Q: The target is the addiction module toxin RelE, from Bacillota.

Target sequence: MNRVDHQYFFDVDLPRIEGEFGDDMVFDEFLDCLDKAVHEIMKDPANEGASLTRPPLAPTYRKKKFHSMRRPPQGKKADMRLVYRCDIATNTLYVFGVGKRQPYKVDDIYEILNPRTPI

Starting nanobody sequence: QWQLVESGGGLVQAGGSLRLSCTASGFTSPPLVVGWYRQTAGNEREWVAFILRDYFTNYADSVKGRFTISRDNAKNTVYLQMNSLKPEDTAVYYCAAKGSARDEYDHWGQGTPVTVSS

Backbone model:
Amino acid sequence: MNRVDHQYFFDVDLPRIEGEFGDDMVFDEFLDCLDKAVHEIMKDPANEGASLTRPPLAPTYRKKKFHSMRRPPQGKKADMRLVYRCDIATNTLYVFGVGKRQPYKVDDIYEILNPRTPI
Amino acid sequence: QWQLVESGGGLVQAGGSLRLSCTASGFTSPPLVVGWYRQTAGNEREWVAFILRDYFTNYADSVKGRFTISRDNAKNTVYLQMNSLKPEDTAVYYCAAKGSARDEYDHWGQGTPVTVSS
């Protein structure tokens, strides 16, 4: 499966998340978890994740929930969202963005992504 | 402290291919990000590509689809495979490294010259 990442995934999202964690080992673990989440989507793009429900991201993009750590405490909800779309005709995964889910905060991932130029 | 050595540059005809290598040594942990830059005389260095860990890659628009960056952690080496070369790709190619996504590149190789003849 081909993969195309939004320019801001590398230029904005990863640096922001690195700063939010503030610890190289925590950020490194997040990167491993992110890579796993991307691979899970690529293995089963039709069934992974969920459709987004609110404009402007809906109906175009899907979300994948994932934990920023390999062994989260039992019962802890996934803290991260990977937002993406798949193009079946071209067999391509478009990675739109990644960030923390923080309802009602200005740095919530959906607040960051809503004005972002579509990919 | 990373020490970076580029190799693989040379003279090639337009439409040809070269593979550049960047070998890192002198460190207790490998760089998080390795990038390739290029420079022509009298101009600033131009970003070409980077690889973060061995997972995430990105390319300048001028090289997308022609160049591929990859990493072999066992050899501490990053490669730049350059296909469909054009005369405008003529430059000195530098690899650079940084330990953080937020930091500036602070370790640079000596450069390897690439000449693409028409």
């Amino acid at each position: 499966m081909n993969r195309v990442d939004h320019q801001y995934f590398f230029d904005v999202d990863l640096p922001r998340i690195e700063g939010e964690f503030g610890d190289d080992m925590v950020f490194d673990e997040f990167l491993d978890c992110l890579d796993k989440a991307v691979h899970e989507i690529m293995k089963d793009p039709a069934n992974e994740g969920a459709s987004l429900t609110r404009p402007p991201l809906a109906p175009t993009y899907r979300k994948k929930k994932f934990h920023s750590m390999r062994r989260p405490p039992q019962g802890k909800k996934a803290d991260m969202r990977l937002v993406y779309r798949c193009d079946i005709a071209t067999n391509t995964l478009y990675v739109f963005g990644v960030g923390k889910r923080q309802p009602y905060k200005v740095d919530d991932i959906y607040e960051i992504l809503n004005p972002r130029t579509p990919i | 402290q990373w020490q970076l050595v580029e190799s693989g540059g040379g003279l090639v005809q337009a439409g040809g291919s070269l593979r550049l290598s960047c070998t890192a040594s002198g460190f207790t942990s490998p760089p998080l990000v390795v990038g390739w830059y290029r420079q022509t005389a009298g101009n600033e260095r131009e970003w070409v590509a980077f690889i973060l860990r061995d997972y995430f890659t990105n390319y300048a628009d001028s090289v997308k689809g022609r160049f591929t960056i990859s990493r072999d952690n066992a050899k501490n080496t990053v490669y730049l495979q350059m296909n469909s070369l054009k005369p405008e790709d003529t430059a000195v190619y530098y690899c650079a490294a940084k330990g953080s996504a937020r930091d500036e590149y602070d370790h640079w190789g000596q450069g390897t010259p690439v000449t693409v003849s028409s």

A: All structures and binding outcomes here are computational predictions, with no experimental measurements behind them.

Q: With residues numbered sequentially along each chain, what does Arg53Lys in the binder's CDR2 loop do?

A: It is predicted to boost binding greatly, and this variant becomes the running best. Arg53 forms salt bridges with the target's Asp28 and Asp32 and rests against Leu31. Lysine keeps all of these, while also packing against Asp28 and hydrogen bonding to its backbone. The binder's Tyr55 gains packing with Asp32 too. Since the charge is unchanged, the shorter, slimmer side chain probably fits this acidic helical surface better.

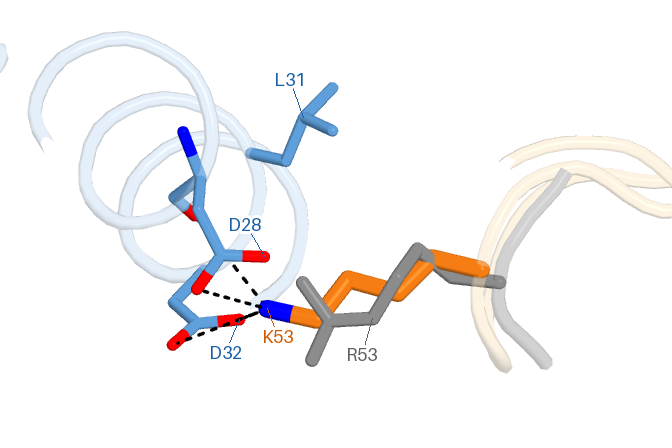
Arg53Lys, with the old side chain in gray, the new one in orange, and the target's Asp28, Leu31 and Asp32 in blue. Here and below, any dashes link polar atoms that lie close in one sampled model; some don't hold up in repeat predictions, and the text doesn't count them.

Q: What about Phe56Arg in CDR2 together with Ser100His in CDR3?

A: The calculation strongly disfavors the pair. Phe56 lies against the target's Arg3, Phe10, Leu31, Leu34 and Asp35, whereas Ser100 only grazes Glu18. The variant has no reliable predicted placement, so its new contacts are unknown. Putting a charge on a largely hydrophobic patch is a plausible cost, but the effects of the two edits cannot be separated.

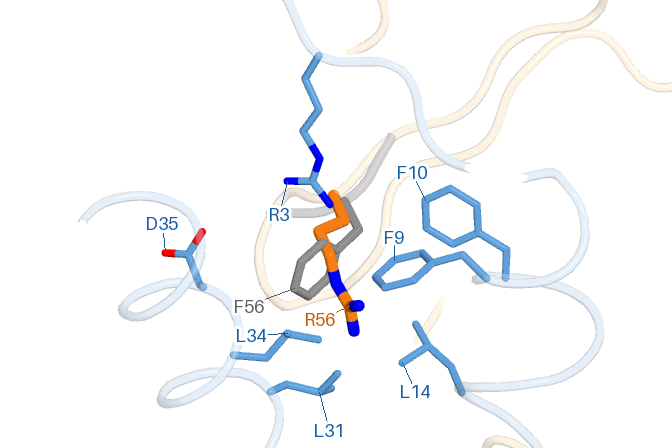
Phe56Arg overlaid on the earlier pose, near target residues including Arg3, Phe10, Leu31 and Leu34.

Q: How does Arg102Asn in CDR3 fare?

A: This variant is much less likely to bind, by the model. Arg102 meets the target's Pro15 and Gly19, and holds Glu18 through both a salt bridge and a backbone hydrogen bond. With asparagine, no dependable complex emerges. A short, neutral side chain cannot supply the salt bridge, which may account for the loss.

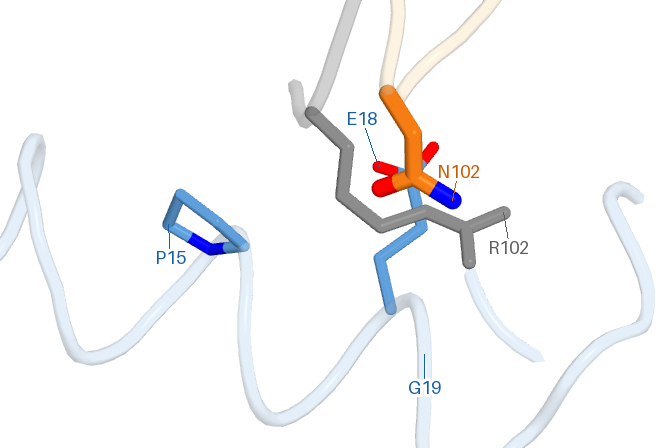
Arg102Asn overlaid on the earlier pose, with the target's Pro15, Glu18 and Gly19.

Q: And Ser100Arg combined with Arg102Tyr?

A: That is a far poorer predicted binder than the running best. The edits replace a serine that hardly reaches the target's Glu18 and an arginine that pairs with its charge, and the binder's position becomes uncertain. A positive charge elsewhere in the loop apparently does not stand in for Arg102, though either edit could be responsible.

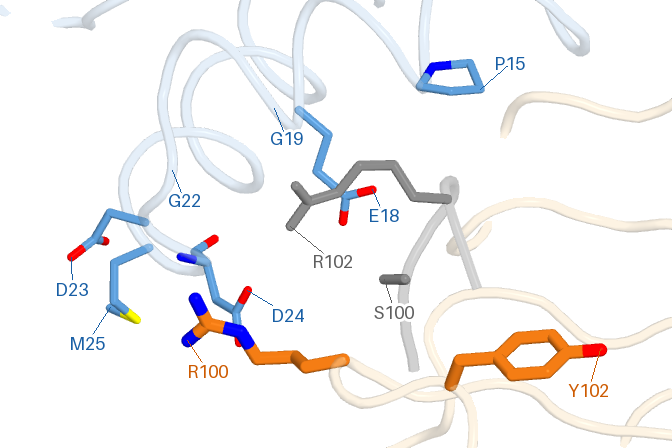
Ser100Arg and Arg102Tyr overlaid on the earlier pose, near target residues including Pro15, Glu18, Gly19 and Asp24.

Q: What does Ser100Arg do alone?

A: It is predicted to diminish binding sharply. Serine has only a marginal contact with the target's Glu18 to lose, yet the arginine variant cannot be placed with confidence. The old contacts do not explain this. The edit is damaging enough alone that the previous pair says little about tyrosine at position 102.

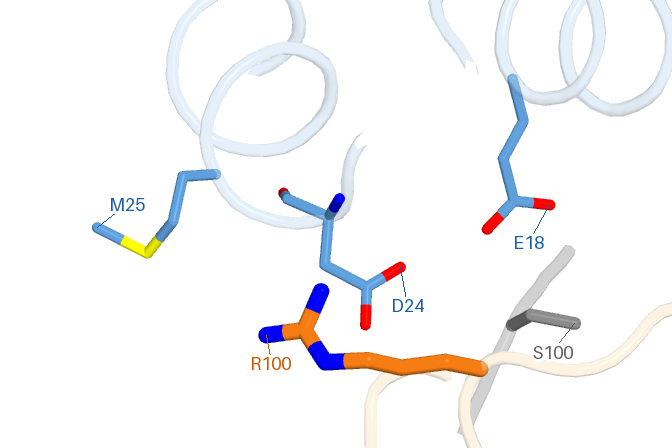
Ser100Arg overlaid on the earlier pose, with the target's Glu18, Asp24 and Met25.

Q: Back in CDR2, what happens with Asn58Leu?

A: The model makes this variant much less likely to bind. Asparagine and leucine both sit against the target's Phe10, but over in CDR3 the binder's Ala101 loses its contact with the target's Phe27. Although leucine looks like a natural partner for an aromatic ring, it may alter how the rest of the binder sits.

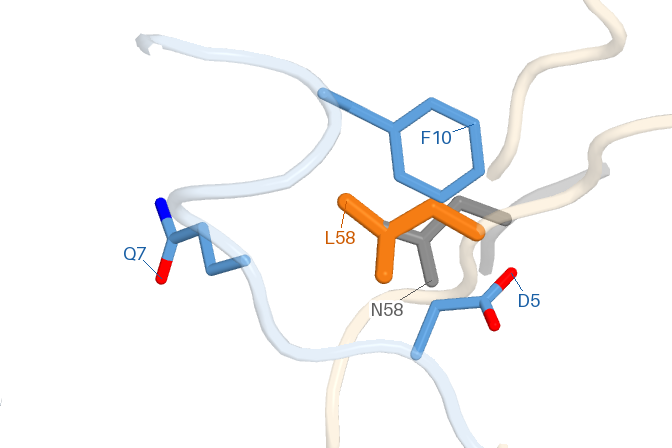
Asn58Leu beside the target's Asp5, Gln7 and Phe10.

Q: What comes of Ala101Val in CDR3?

A: The calculation favors it, so Val101 joins Lys53 in the running best. Alanine touches the target's Pro15 and Phe27 and makes a backbone hydrogen bond to Glu18. Valine retains these and adds packing against Leu14 and Glu18, while the binder's Leu32 in CDR1 now reaches Phe27. The extra methyl groups seem to fill hydrophobic space that alanine leaves open.

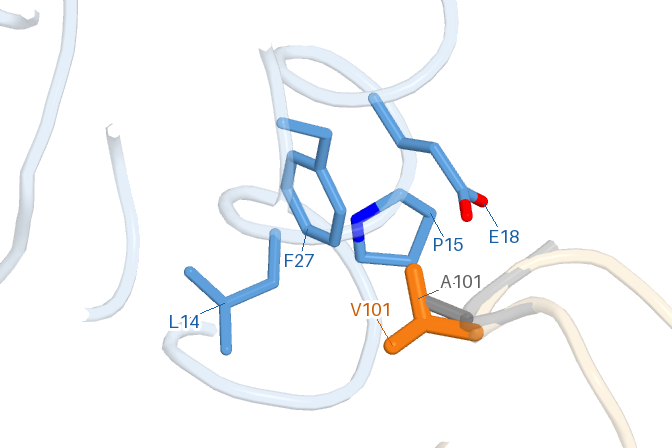
Ala101Val among the target's Leu14, Pro15, Glu18 and Phe27.

Q: How do Leu52Ile and Thr57Ala, both in CDR2, work out together?

A: They give a better predicted binder, and both are carried into the running best. Leu52 leans on the target's Leu31, whereas isoleucine, which branches closer to the backbone, leans on Phe10. Position 57 only brushes the target's Asp5 and Phe10 as either residue. The binder's Phe56 also picks up the target's Phe9. Better packing around these aromatic rings may explain the gain, but neither edit can be credited alone.

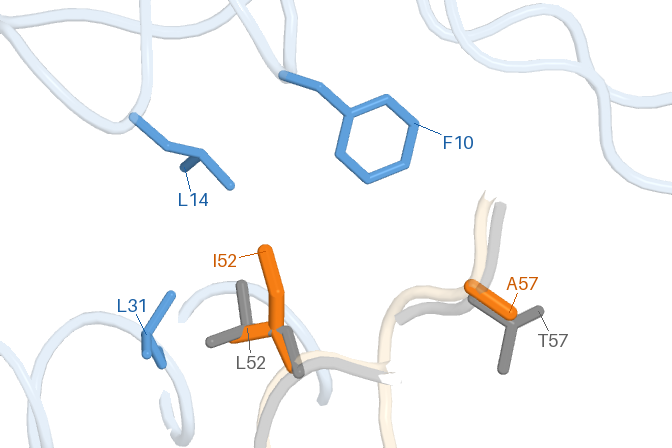
Leu52Ile and Thr57Ala with the target's Phe10, Leu14 and Leu31.

Q: What is the effect of Ser100Lys?

A: Predicted binding is about the same, and the running best keeps serine. In this design Ser100 hydrogen bonds to the target's Glu18. Lysine instead lies along Glu18 and forms a salt bridge with Asp24, perhaps an even trade. Length and positive charge alone therefore seem not to explain the earlier arginine result, although the neighboring binder residue has changed since then.

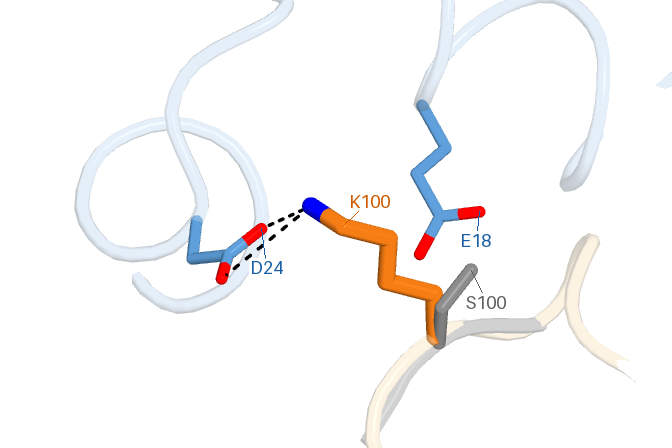
Ser100Lys with the target's Glu18 and Asp24.

Q: And Asn58Val?

A: By the model, this variant is less likely to bind. Valine touches the target's Phe10 as asparagine does, but the binder's Phe56 loses its contact with Phe9. Both leucine and valine at position 58 thus preserve the local contact while costing one elsewhere, suggesting that asparagine's flat, polar amide suits the surrounding packing better than a branched hydrocarbon.

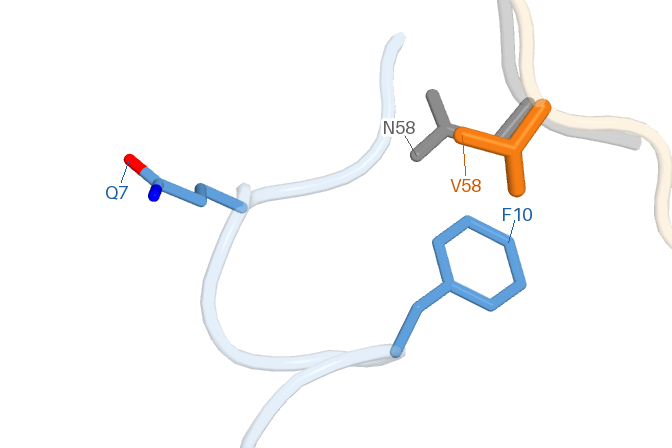
Asn58Val beside the target's Gln7 and Phe10.

Q: Where does Tyr55Gly in CDR2 land?

A: It is heavily disfavored by the calculation. Tyr55 spreads over the target's Leu31, Asp32 and Asp35 and hydrogen bonds to Asp32. Glycine has no side chain to do either job, and the variant yields no trustworthy arrangement on the target. Added loop flexibility could compound the lost contacts.

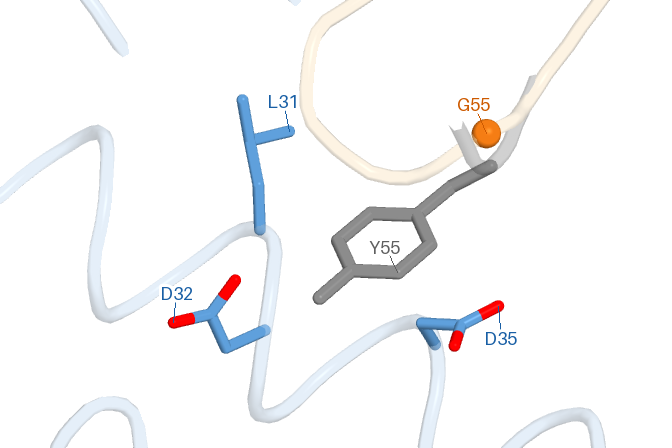
Tyr55Gly overlaid on the earlier pose, with the target's Leu31, Asp32 and Asp35.

Q: What about Lys53Gly in the same loop?

A: The result is a much poorer predicted binder. Lys53 bridges to the target's Asp28 and Asp32 and packs against Asp28 and Leu31. Glycine makes no consistent contact with the target, and the binder shifts position. This suggests that the lysine helps anchor CDR2 on the acidic patch.

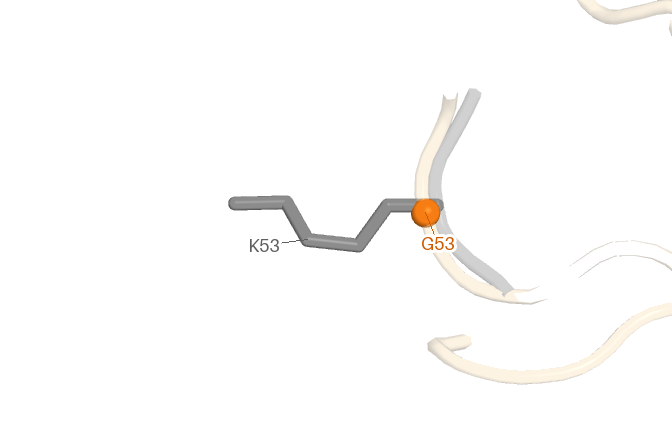
Lys53Gly with the old binder overlaid on the new pose and no target residue close enough to be drawn.

Q: How does the model treat Val101Lys?

A: The edit is predicted to diminish binding greatly. Valine nestles among the target's Leu14, Pro15, Glu18 and Phe27, while the lysine variant has no well-defined placement. Even with Glu18 nearby as a possible partner, a long, charged side chain probably fits this mostly nonpolar spot badly.

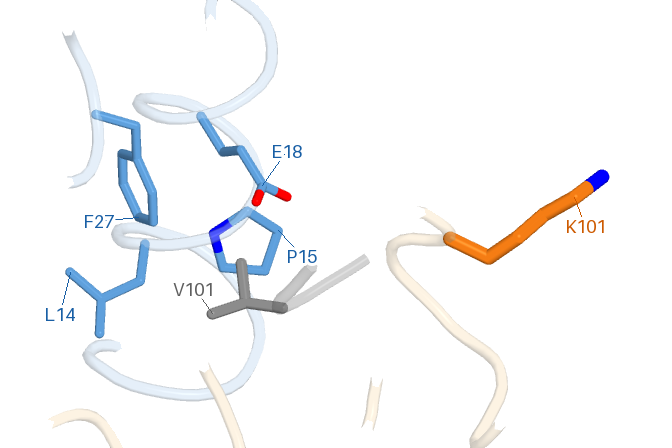
Val101Lys overlaid on the earlier pose, with the target's Leu14, Pro15, Glu18 and Phe27.

Q: What if Tyr55Ile and Val101His come together?

A: That variant is far less likely to bind, by the model. Ile55 keeps the target's Asp35 but gives up tyrosine's contacts with Leu31 and Asp32, including the hydrogen bond. His101 retains Leu14, Pro15 and the backbone hydrogen bond to Glu18, and adds a hydrogen bond to the backbone of Phe10, but it no longer packs against Glu18 or Phe27. The binder's Arg102 gains the target's Gly19. The additions apparently fail to offset the losses, and each edit's share is unclear.

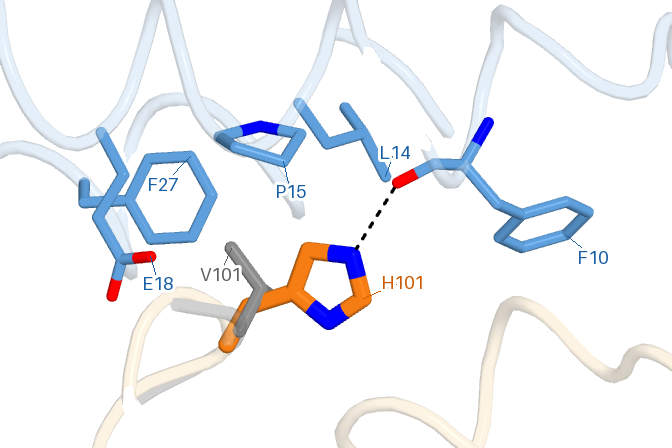
Val101His with the target's Phe10, Leu14, Pro15, Glu18 and Phe27.

Q: What does Phe50Tyr in CDR2 do?

A: It leaves predicted binding essentially unchanged, so Phe50 stays. Either ring rests against the target's Phe10. The added hydroxyl appears to be tolerated without finding a partner on the target.

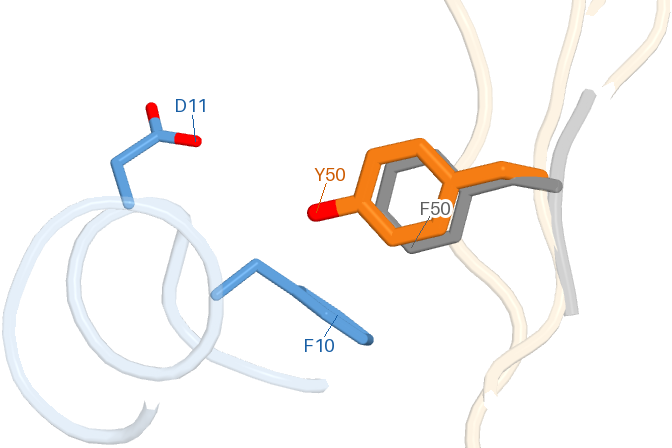
Phe50Tyr beside the target's Phe10 and Asp11.

Q: And Val101His by itself?

A: The calculation strongly disfavors it. Valine's fit against the target's Leu14, Pro15, Glu18 and Phe27 gives way to a complex too uncertain to read contacts from. Histidine is thus costly even with the binder's Tyr55 intact, plausibly because its ring is too bulky and polar for the site.

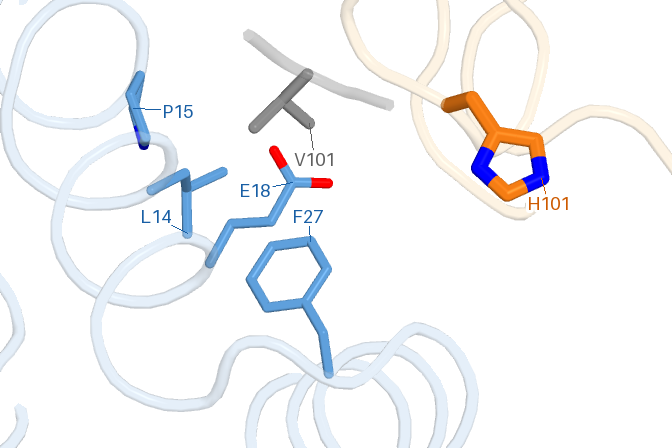
Val101His overlaid on the earlier pose, with the target's Leu14, Pro15, Glu18 and Phe27.

Q: How does Ser100Asn compare?

A: It is about as likely to bind as the running best, by the model, and is not carried forward. Serine's hydrogen bond to the target's Glu18 becomes a packing contact, and the binder's Val101 loses touch with Leu14. The rest of the interface seems able to absorb these changes.

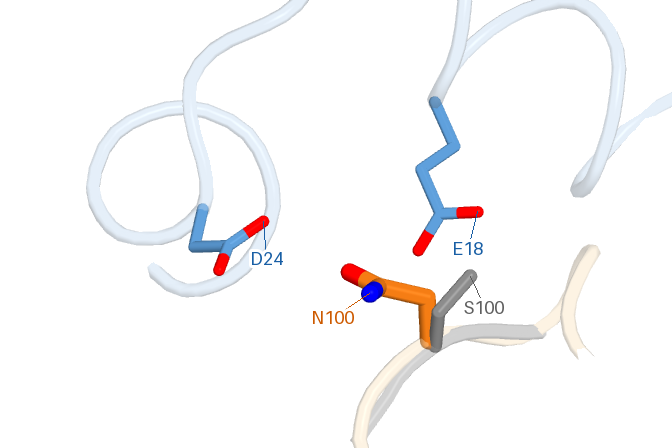
Ser100Asn with the target's Glu18 and Asp24.

Q: What happens with Phe56Glu?

A: This makes a far poorer predicted binder. Phe56 contacts the target's Arg3, Phe9, Phe10, Leu31, Leu34 and Asp35, and with glutamate the model finds no convincing way to seat the binder. Glutamate could in principle pair with Arg3, but losing the ring and bringing a negative charge near hydrophobic residues and Asp35 probably costs much more.

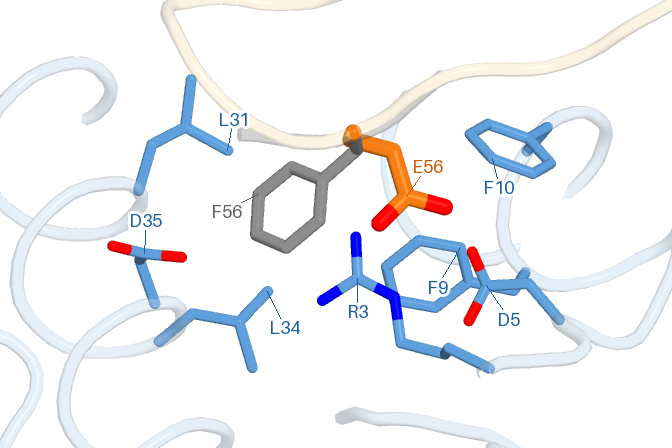
Phe56Glu overlaid on the earlier pose, near target residues including Arg3, Phe9, Phe10, Leu31, Leu34 and Asp35.

Q: Which design ranks highest overall?

A: It is the one carrying Arg53Lys, Ala101Val, Leu52Ile and Thr57Ala. It is a far better predicted binder than the start, and its interface is modelled with confidence.

Final sequence: QWQLVESGGGLVQAGGSLRLSCTASGFTSPPLVVGWYRQTAGNEREWVAFIIKDYFANYADSVKGRFTISRDNAKNTVYLQMNSLKPEDTAVYYCAAKGSVRDEYDHWGQGTPVTVSS

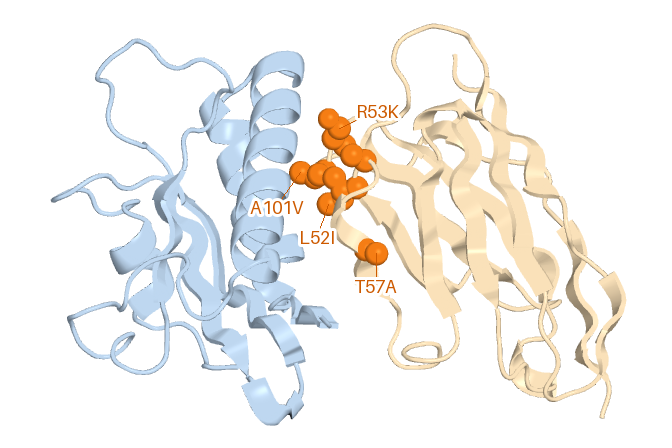
The whole final complex, with the target in pale blue, the binder in pale orange, and side chains that differ from the start as orange spheres.

Q: So what does this target want from a binder?

A: In CDR2, the predictions favor a positive charge at position 53 facing the target's Asp28 and Asp32, with lysine well ahead of arginine. They also favor aromatic rings nearby: Tyr55 to pack and hydrogen bond at the target's Asp32, and Phe56 to cover the hydrophobic patch of Phe9, Phe10, Leu31 and Leu34. Around the target's Phe10, binder position 50 accepts phenylalanine or tyrosine, position 58 does better with asparagine than with leucine or valine, and Ile52 with Ala57 is favored as a pair.

In CDR3, they favor compact, hydrophobic Val101 against the target's Leu14, Pro15 and Phe27, and Arg102 paired with Glu18. Binder position 100 is more permissive, taking serine, asparagine or lysine, although arginine fares badly in the design where it appears.

The calculations argue against glycine at binder positions 53 and 55, a charge at 56, a large polar side chain at 101, and giving up the arginine at 102.